# Side-chain edits in a minibinder against Colwellia psychrerythraea thymidylate kinase

A helical methionine was the most distinctive residue of this site on thymidylate kinase from Colwellia psychrerythraea, offering a binder both a nonpolar side chain and a backbone hydrogen bond. The binder was a 70-residue miniprotein. Every structure and outcome described here was computed, and none was measured in an assay.

Target sequence: MSTGKFIVIEGMEGAGKSSAIAVIESTLNKHGIEYINTREPGGTPLAESLRDMVKSVDHQEKLTVETELLLMYASRSQLLANKILPALAAGKWVIGDRHDLSSRAYQGGGRGFDETIMNTISDITLKGFRPDITLYLDIDPHIGLSRAKARGDLDRIELEKMEFFIRVHNKYRELAEQDDSIITVDAAQAMLKVHQDVEKAVIGFITNTDKG

Starting binder: QDPNLSEEELNDLFWKVWELAEEKAEASGEGEAGNSRYGQMALDFMAYAKENKDKYTKQEYIDMFERLLQ

Computed backbone of the complex, before any changes:
Amino acid sequence: MSTGKFIVIEGMEGAGKSSAIAVIESTLNKHGIEYINTREPGGTPLAESLRDMVKSVDHQEKLTVETELLLMYASRSQLLANKILPALAAGKWVIGDRHDLSSRAYQGGGRGFDETIMNTISDITLKGFRPDITLYLDIDPHIGLSRAKARGDLDRIELEKMEFFIRVHNKYRELAEQDDSIITVDAAQAMLKVHQDVEKAVIGFITNTDKG
Amino acid sequence: QDPNLSEEELNDLFWKVWELAEEKAEASGEGEAGNSRYGQMALDFMAYAKENKDKYTKQEYIDMFERLLQ
């Protein structure tokens, strides 16, 4: 009896995550692997309400950075318990559009929460659960934010100054260097080349899992 | 002689094709292109365009994809 695998896509806005997800889906389909999609924050009714609170620009008060952190982990807790873990136990794979690495980068790197705080809230929430593989789409924040602005409808976090996104980018790279389960993909390439790299990484993961 | 799409033109075509797929997925209530059939249509179309990059101009490929979405 095999459990499913949890594949996460990470990257700053404008990195091409949506099309990378489609490539992962195509690759899993070609290998006969059943899967569900998730996104963070979000993915269950309560988690989607928490997503709205975090992303809204229309609050009548400033959202504190502590509230932002807590809402992200509340949303993650709901999604993990009610959707990710049950799917994996049923043998389905899960494709995650962001996970804990996003909070390490955005709240840890971007907002400046120290690693002890980040490790503690992550441990309480995840209880040792981690993705089987993470594809990190690495892109210069100037390029990524420019692409995001061109598509419109920026959320509250996307309105931050460039210095915030530089810290996020630095933290993503630091964390990816330290964790062999995080595969860095150069998202500055032409998208067809990015897609080839994503597909190769997923096929490699599938093949290694089958050797088991 | 110059219906042969360069790598830059193929990349530009990808972004336009993906934009159309996103618009269609949203209009159809199927969510984001990345987890809808329109995202898969876009990927299949780009594979075709890459294999046949000497047959049509970028605009002709865009027009073809728009018709596929109807």

In the starting model, binder helix 1 met target M191 through N11, F14 and W15, while binder W18 lay against target S18, S19 and A22. A binder loop placed N35 on target N37. From binder helix 2, Q40 hydrogen-bonded to the backbone of target A22, L43 covered target A22 and V23, and M46 rested on target L192. Each mutant was built from the best design up to that point, called the template, and compared with it.

## Mutant 1: G34K+L43F

The G34K+L43F mutant was predicted to be a far worse binder than the template. Binder G34, in the loop, had grazed target S18, I21, A22 and E25, and binder L43 had sat on target A22 and V23. The mutant could not be placed reliably on the target. Either larger side chain may have crowded this target helix, but their effects could not be separated, and neither edit was kept.

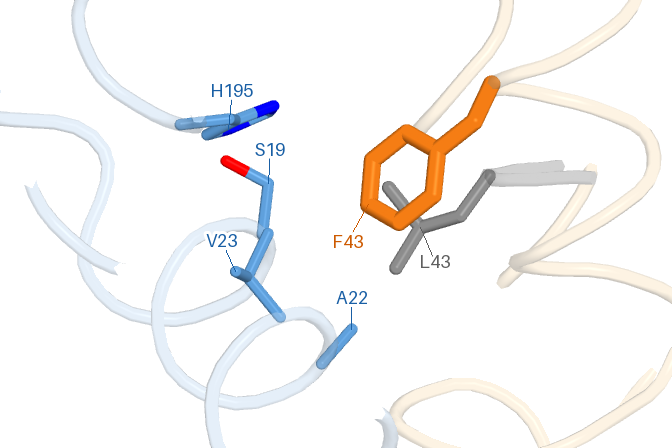
L43F near target S19, A22, V23 and H195, with the old side chain in gray, the new one in orange and target residues in blue. Throughout, dashed lines are the polar contacts of just the one model drawn; the text counts only contacts that most of the models share.

## Mutant 2: L10F

The modelled interaction of the L10F mutant lost much of the template's strength. Leucine at this helix 1 position had only brushed target L192, and with phenylalanine no dependable binding arrangement emerged. So light a contact did not explain so large a loss, although a rigid ring may have fitted poorly there. L10 stayed.

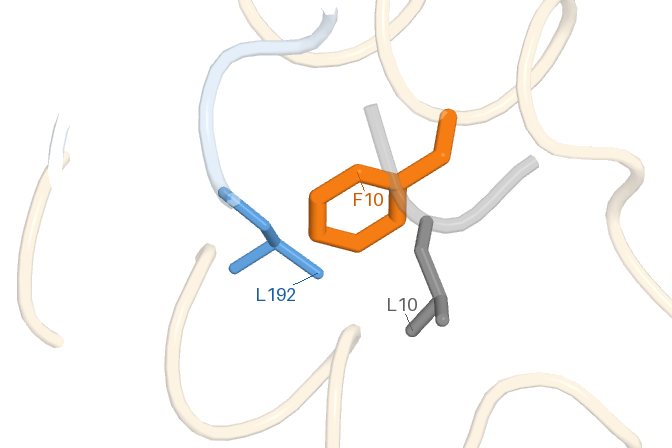
L10F beside target L192.

## Mutant 3: L43Y

After L43Y, the binder showed a loss in predicted affinity relative to the template. Leucine had met the small aliphatic side chains of target A22 and V23, whereas the tyrosine mutant's position on the target was uncertain. A flat ring tipped with a hydroxyl was plausibly a poor match for that compact nonpolar patch, and the edit was dropped.

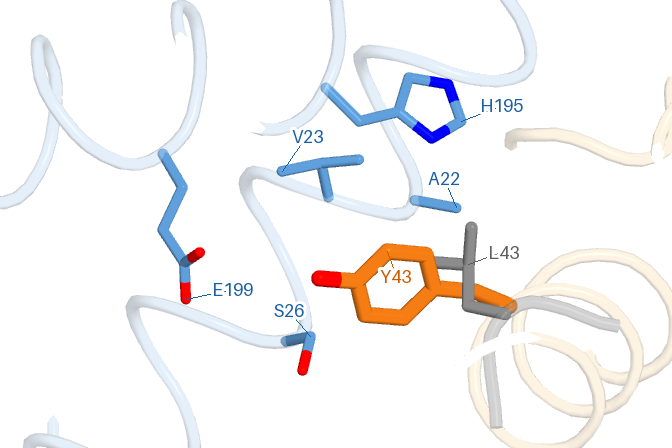
L43Y with target A22, V23, S26, H195 and E199.

## Mutant 4: L43W

The L43W mutant, built from the template, was predicted to be much the weaker binder. Leucine's fit against target A22 and V23 gave way to a model with no trustworthy interface. The bulky indole may have held binder helix 2 away from the target despite offering more nonpolar surface. The template was unchanged.

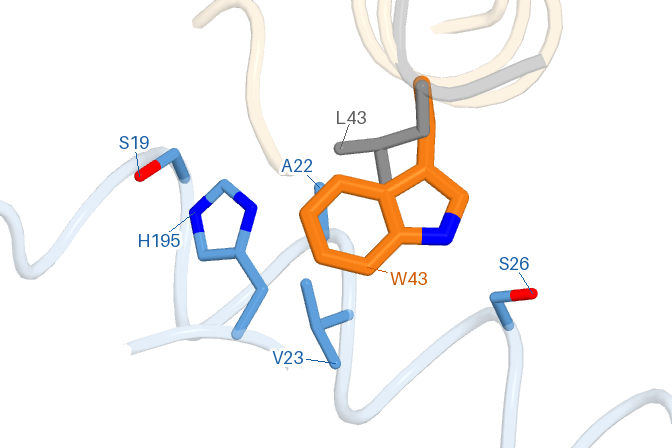
L43W laid onto the template's pose, with target S19, A22, V23, S26 and H195.

## Mutant 5: L43M

Computationally, the binder carrying L43M bound very unfavorably compared with the template. Its placement was too uncertain to show whether it still met target A22 and V23. Methionine is nonpolar and close to leucine in volume, but longer, unbranched and more flexible. The loss therefore suggested that shape mattered here as well as size, and leucine was retained.

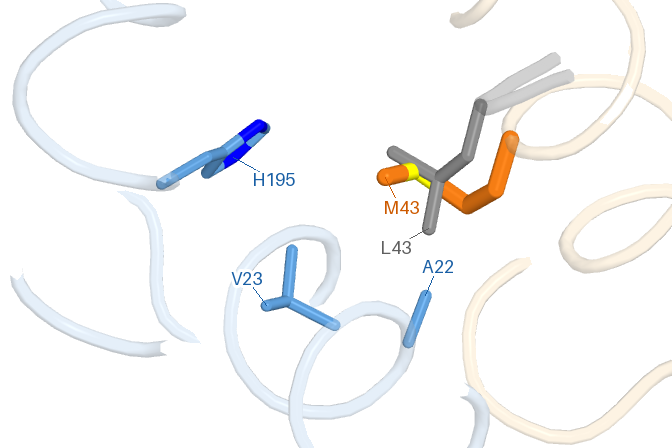
L43M near target A22, V23 and H195.

## Mutant 6: E19D

The E19D mutant was predicted to bind the target more tightly than the template. Glutamate at this helix 1 position had made no persistent target contact, while aspartate lightly touched target R151. Elsewhere, binder W18 stopped packing against target A22. The shorter side chain may have held its negative charge more steadily near the arginine, though the contact was faint. E19D entered the template.

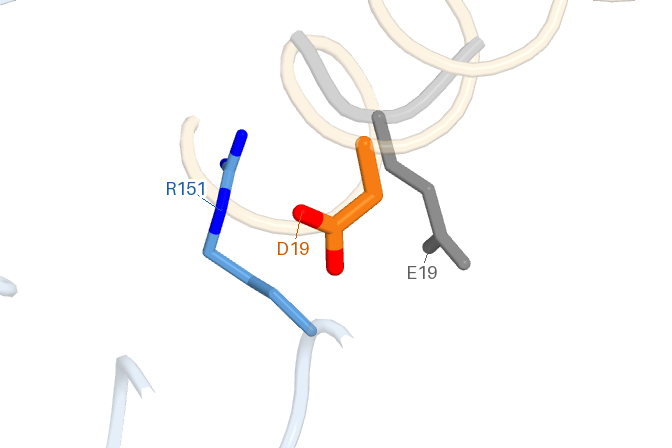
E19D beside target R151.

## Mutant 7: L43E

Toward the target, the L43E mutant was computed to be a much worse binder than the template. No credible complex replaced the one in which leucine covered target A22 and V23. Neither target side chain can compensate a carboxylate for the water it loses on burial, which probably made glutamate costly here. The edit was discarded.

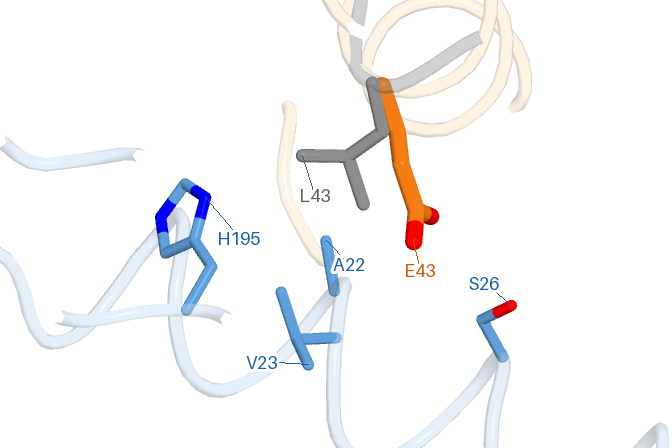
L43E superposed on the template's pose, with target A22, V23, S26 and H195.

## Mutant 8: F14W

The interaction made by the F14W mutant lost predicted strength against the template. In binder helix 1, tryptophan lay against target S19, M191 and H195, as phenylalanine had, but the hydrogen bond from binder E22 to target S18 disappeared. The larger ring found no new partner and may have shifted the helix enough to disturb a contact farther along it. It was not kept.

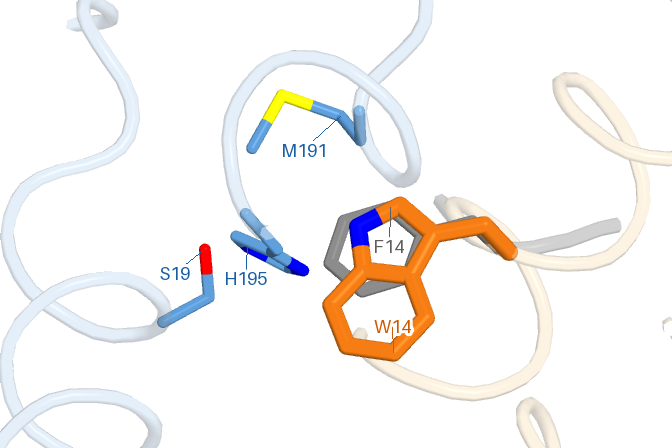
F14W among target S19, M191 and H195.

## Mutant 9: E7L

After E7L, the binder showed a large loss in computed affinity relative to the template. Binder E7 had no lasting target contact, yet the leucine mutant could not be positioned with confidence, so the contacts did not explain the result. Acidic residues often stabilize the beginning of a helix, and E7 may have done so for helix 1. Glutamate remained.

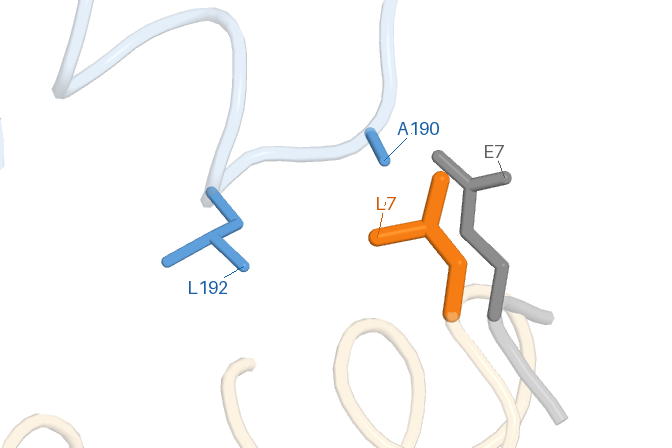
E7L near target A190 and L192.

## Mutant 10: E32D

Built from the template, the E32D mutant was predicted to be the stronger binder. Glutamate in the binder loop had sat close to the like charge of target D97, and aspartate did too. Nearby, binder N35 gained packing against target N37. A shorter side chain may have let the loop settle better, even though the unfavorable charge pairing persisted. E32D was carried forward alongside E19D.

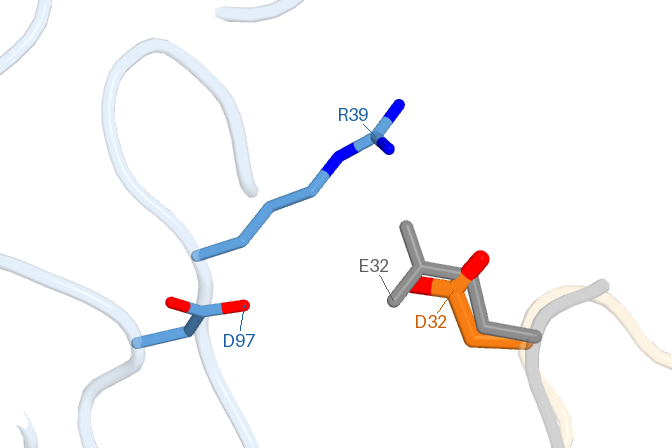
E32D with target R39 and D97.

## Mutant 11: E22N

In the computation, the binder carrying E22N bound far less favorably than the template. Binder E22, in helix 1, had hydrogen-bonded to target S18, and the asparagine mutant yielded no reliable bound structure. Being shorter and neutral, asparagine may have lacked the reach or the charge to serve the serine as well. E22 was retained.

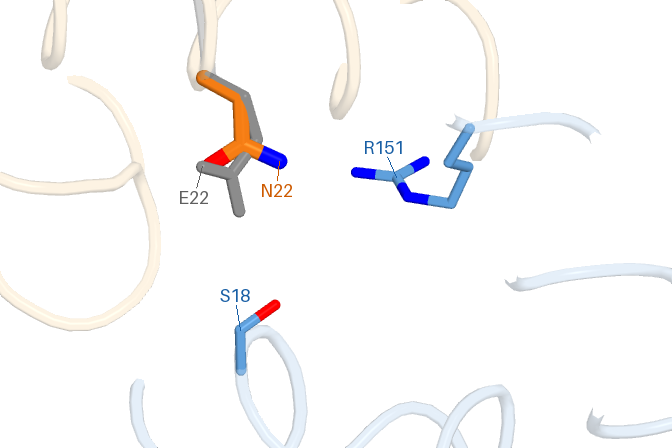
E22N overlaid on the template's pose, with target S18 and R151.

## Mutant 12: N35T+K50E

The N35T+K50E mutant bound more tightly than the template in the prediction. In the binder loop, N35 had hydrogen-bonded to target E25 and N37 and packed against the latter, and threonine kept only the packing. In binder helix 2, glutamate at position 50 leaned on target L192 as lysine had.

The gain thus came despite lost hydrogen bonds, and the contacts did not account for it. Threonine's branched side chain could have steadied the loop, or the charge reversal could have helped at longer range. Neither edit was tested alone, and both joined the template.

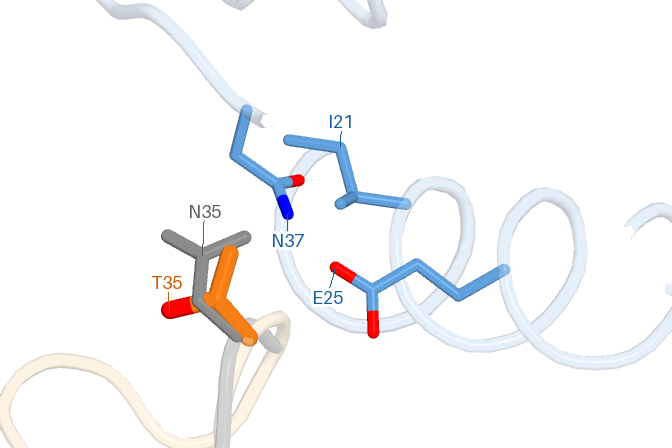
N35T near target I21, E25 and N37.

## Mutant 13: D32N+T35K

The D32N+T35K mutant was predicted to be a worse binder than the template. Binder D32 had no stable contact in this template, and asparagine just reached target S18. Lysine kept threonine's packing on target N37 and added packing on target I21, a hydrogen bond to the target T38 backbone and a salt bridge to target D97. Binder E22 also regained its hydrogen bond to target S18.

However, target A22 lost both its packing with binder W18, which was present again in this template, and its main-chain hydrogen bond with binder G34. The new contacts may have come at the price of a close fit against the target helix. Neither edit could be blamed alone, and both were dropped.

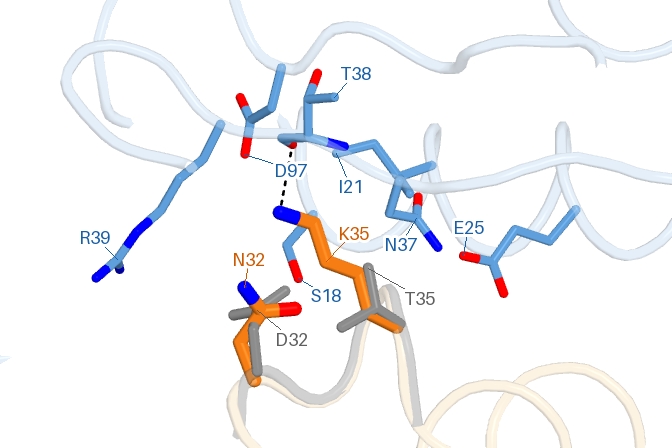
D32N+T35K with target S18, I21, N37, T38 and D97.

## Mutant 14: W15M

The computed interaction of the W15M mutant was far weaker than the template's. Tryptophan in binder helix 1 had spanned target R147 and M191, whereas methionine only skimmed M191. The backbone bond between binder G34 and target A22 was lost as well. A broad indole suits both arginine and methionine as neighbors, and a thin chain probably could not cover the same surface. W15 stayed.

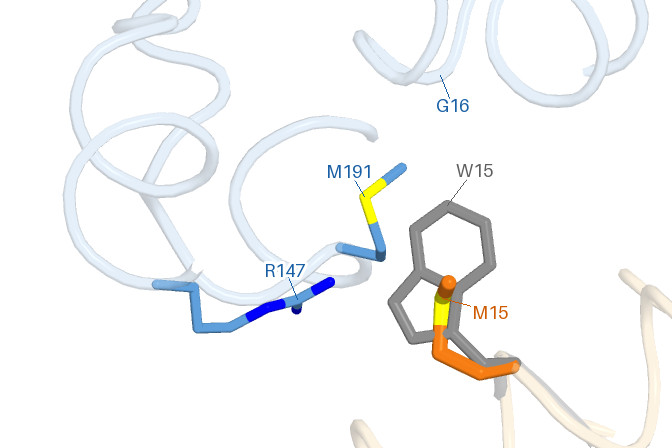
W15M near target G16, R147 and M191.

## Mutant 15: L43I

After L43I, the binder's expected affinity fell below the template's. Isoleucine still covered target A22 and V23, and packing appeared between binder F14 and target L192 and between binder Q40 and target S26. Binder G34, however, lost its backbone hydrogen bond with target A22. Moving the side-chain branch closer to the backbone may have changed how the binder sat. Leucine was kept.

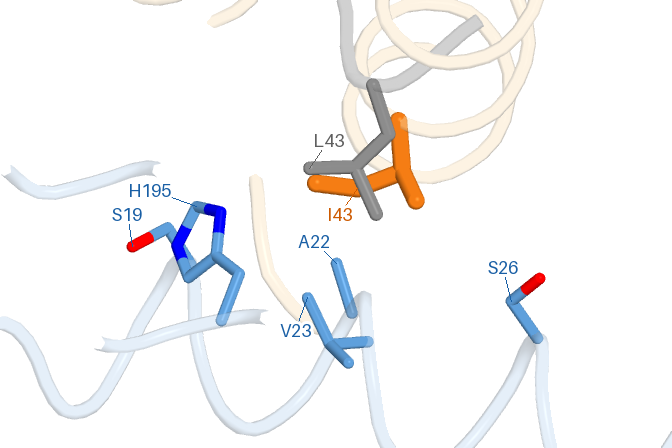
L43I with target S19, A22, V23, S26 and H195.

## Mutant 16: E7D

The E7D mutant was predicted to be neither stronger nor weaker than the template from which it was built. Binder E7 had by now come into glancing contact with target A190 and K193. Aspartate held no steady contact, while binder E22 picked up a hydrogen bond to target S18. Set beside E7L, this suggested that acidic or polar character mattered more than reach at position 7. The template kept E7.

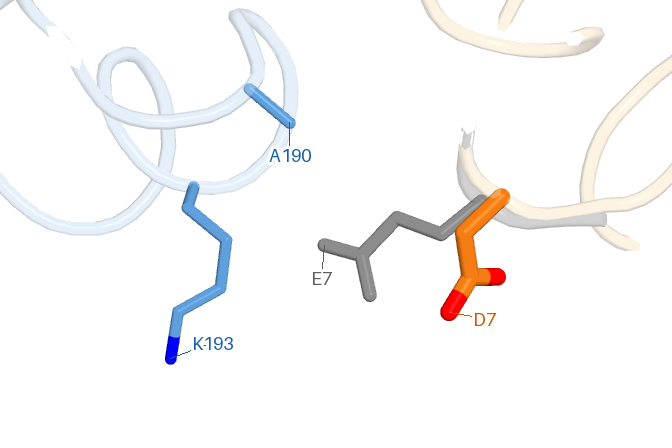
E7D near target A190 and K193.

## Mutant 17: F14A

Computationally, the binder carrying F14A bound favorably compared with the template. Phenylalanine had touched target S19, M191 and H195, and alanine kept only M191, but binder W18 and M46 now packed against that methionine too. Removing the ring apparently let both binder helices close around it, a reading consistent with the loss on enlarging this position to tryptophan. F14A was adopted.

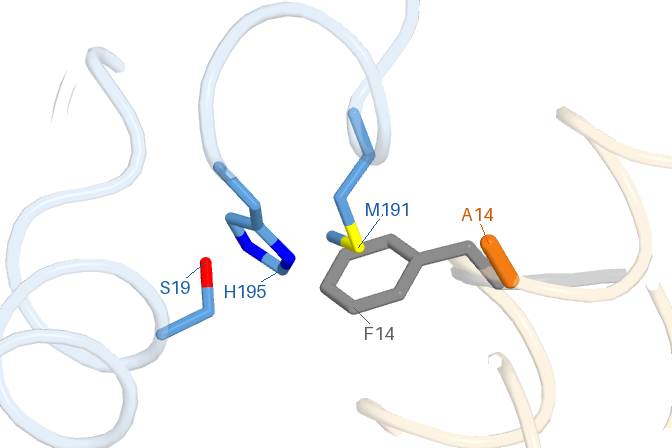
F14A among target S19, M191 and H195.

## Mutant 18: E50S

The E50S mutant was predicted to bind about as tightly as the template. Glutamate had rested on target L192, which serine scarcely reached, and binder M46 lost its contact with target M191. Neither those contacts nor the negative charge at binder position 50 seemed essential in this setting. The template kept E50.

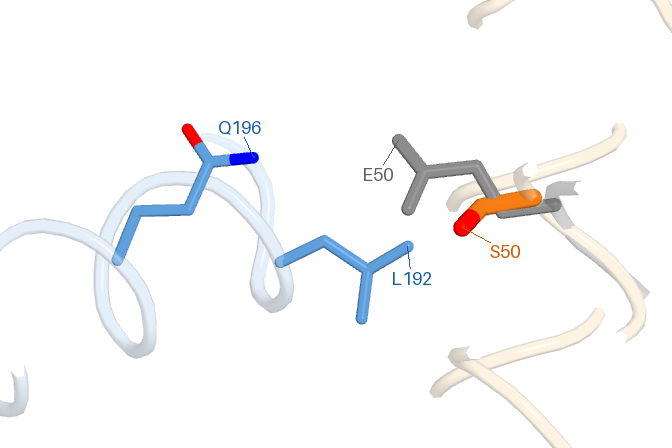
E50S beside target L192 and Q196.

## The design carrying F14A+E19D+E32D+N35T+K50E

Mutant 17 was the best design overall. It was predicted to bind far better than the starting binder, and its interface was modelled with confidence.

Final binder: QDPNLSEEELNDLAWKVWDLAEEKAEASGEGDAGTSRYGQMALDFMAYAEENKDKYTKQEYIDMFERLLQ

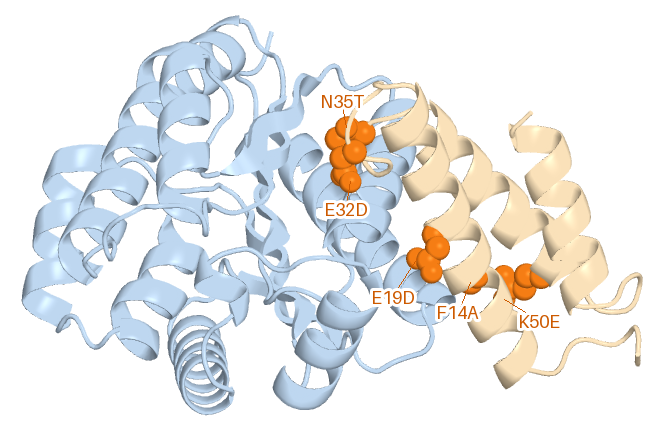
The whole final complex, with the target in pale blue, the binder in pale orange and the side chains that differ from the start as orange spheres.

## What the predictions favored at this site

The predictions favored a binder that enclosed target M191. This took a small side chain at binder position 14 and a broad aromatic one at 15, where tryptophan also lay against target R147 and R151. Binder W18 and M46 completed the enclosure, and binder N11 hydrogen-bonded to the methionine's backbone. The adjacent target L192 was covered by binder L10, M46 and E50, with serine an acceptable substitute at position 50.

On the target helix bearing A22 and V23, leucine at binder position 43 outperformed every replacement tried. In the final model, binder G34 and Q40 hydrogen-bonded to the backbone of target A22, and several weaker mutants had lost the G34 bond. Short acidic side chains were favored at binder positions 19 and 32, where D19 ended in a salt bridge with target R151 and D32 in a hydrogen bond to target S18. Threonine at binder position 35 was supported only in combination with K50E.

Within the binder, the predictions argued against aromatic, acidic or differently shaped aliphatic residues at 43, large rings at 14, phenylalanine at 10 and methionine at 15. They also disfavored trading the acids at 7 and 22 for leucine and asparagine, respectively. Overall, a close fit around target M191 and along the target A22 helix appeared to count for more than added side-chain contacts.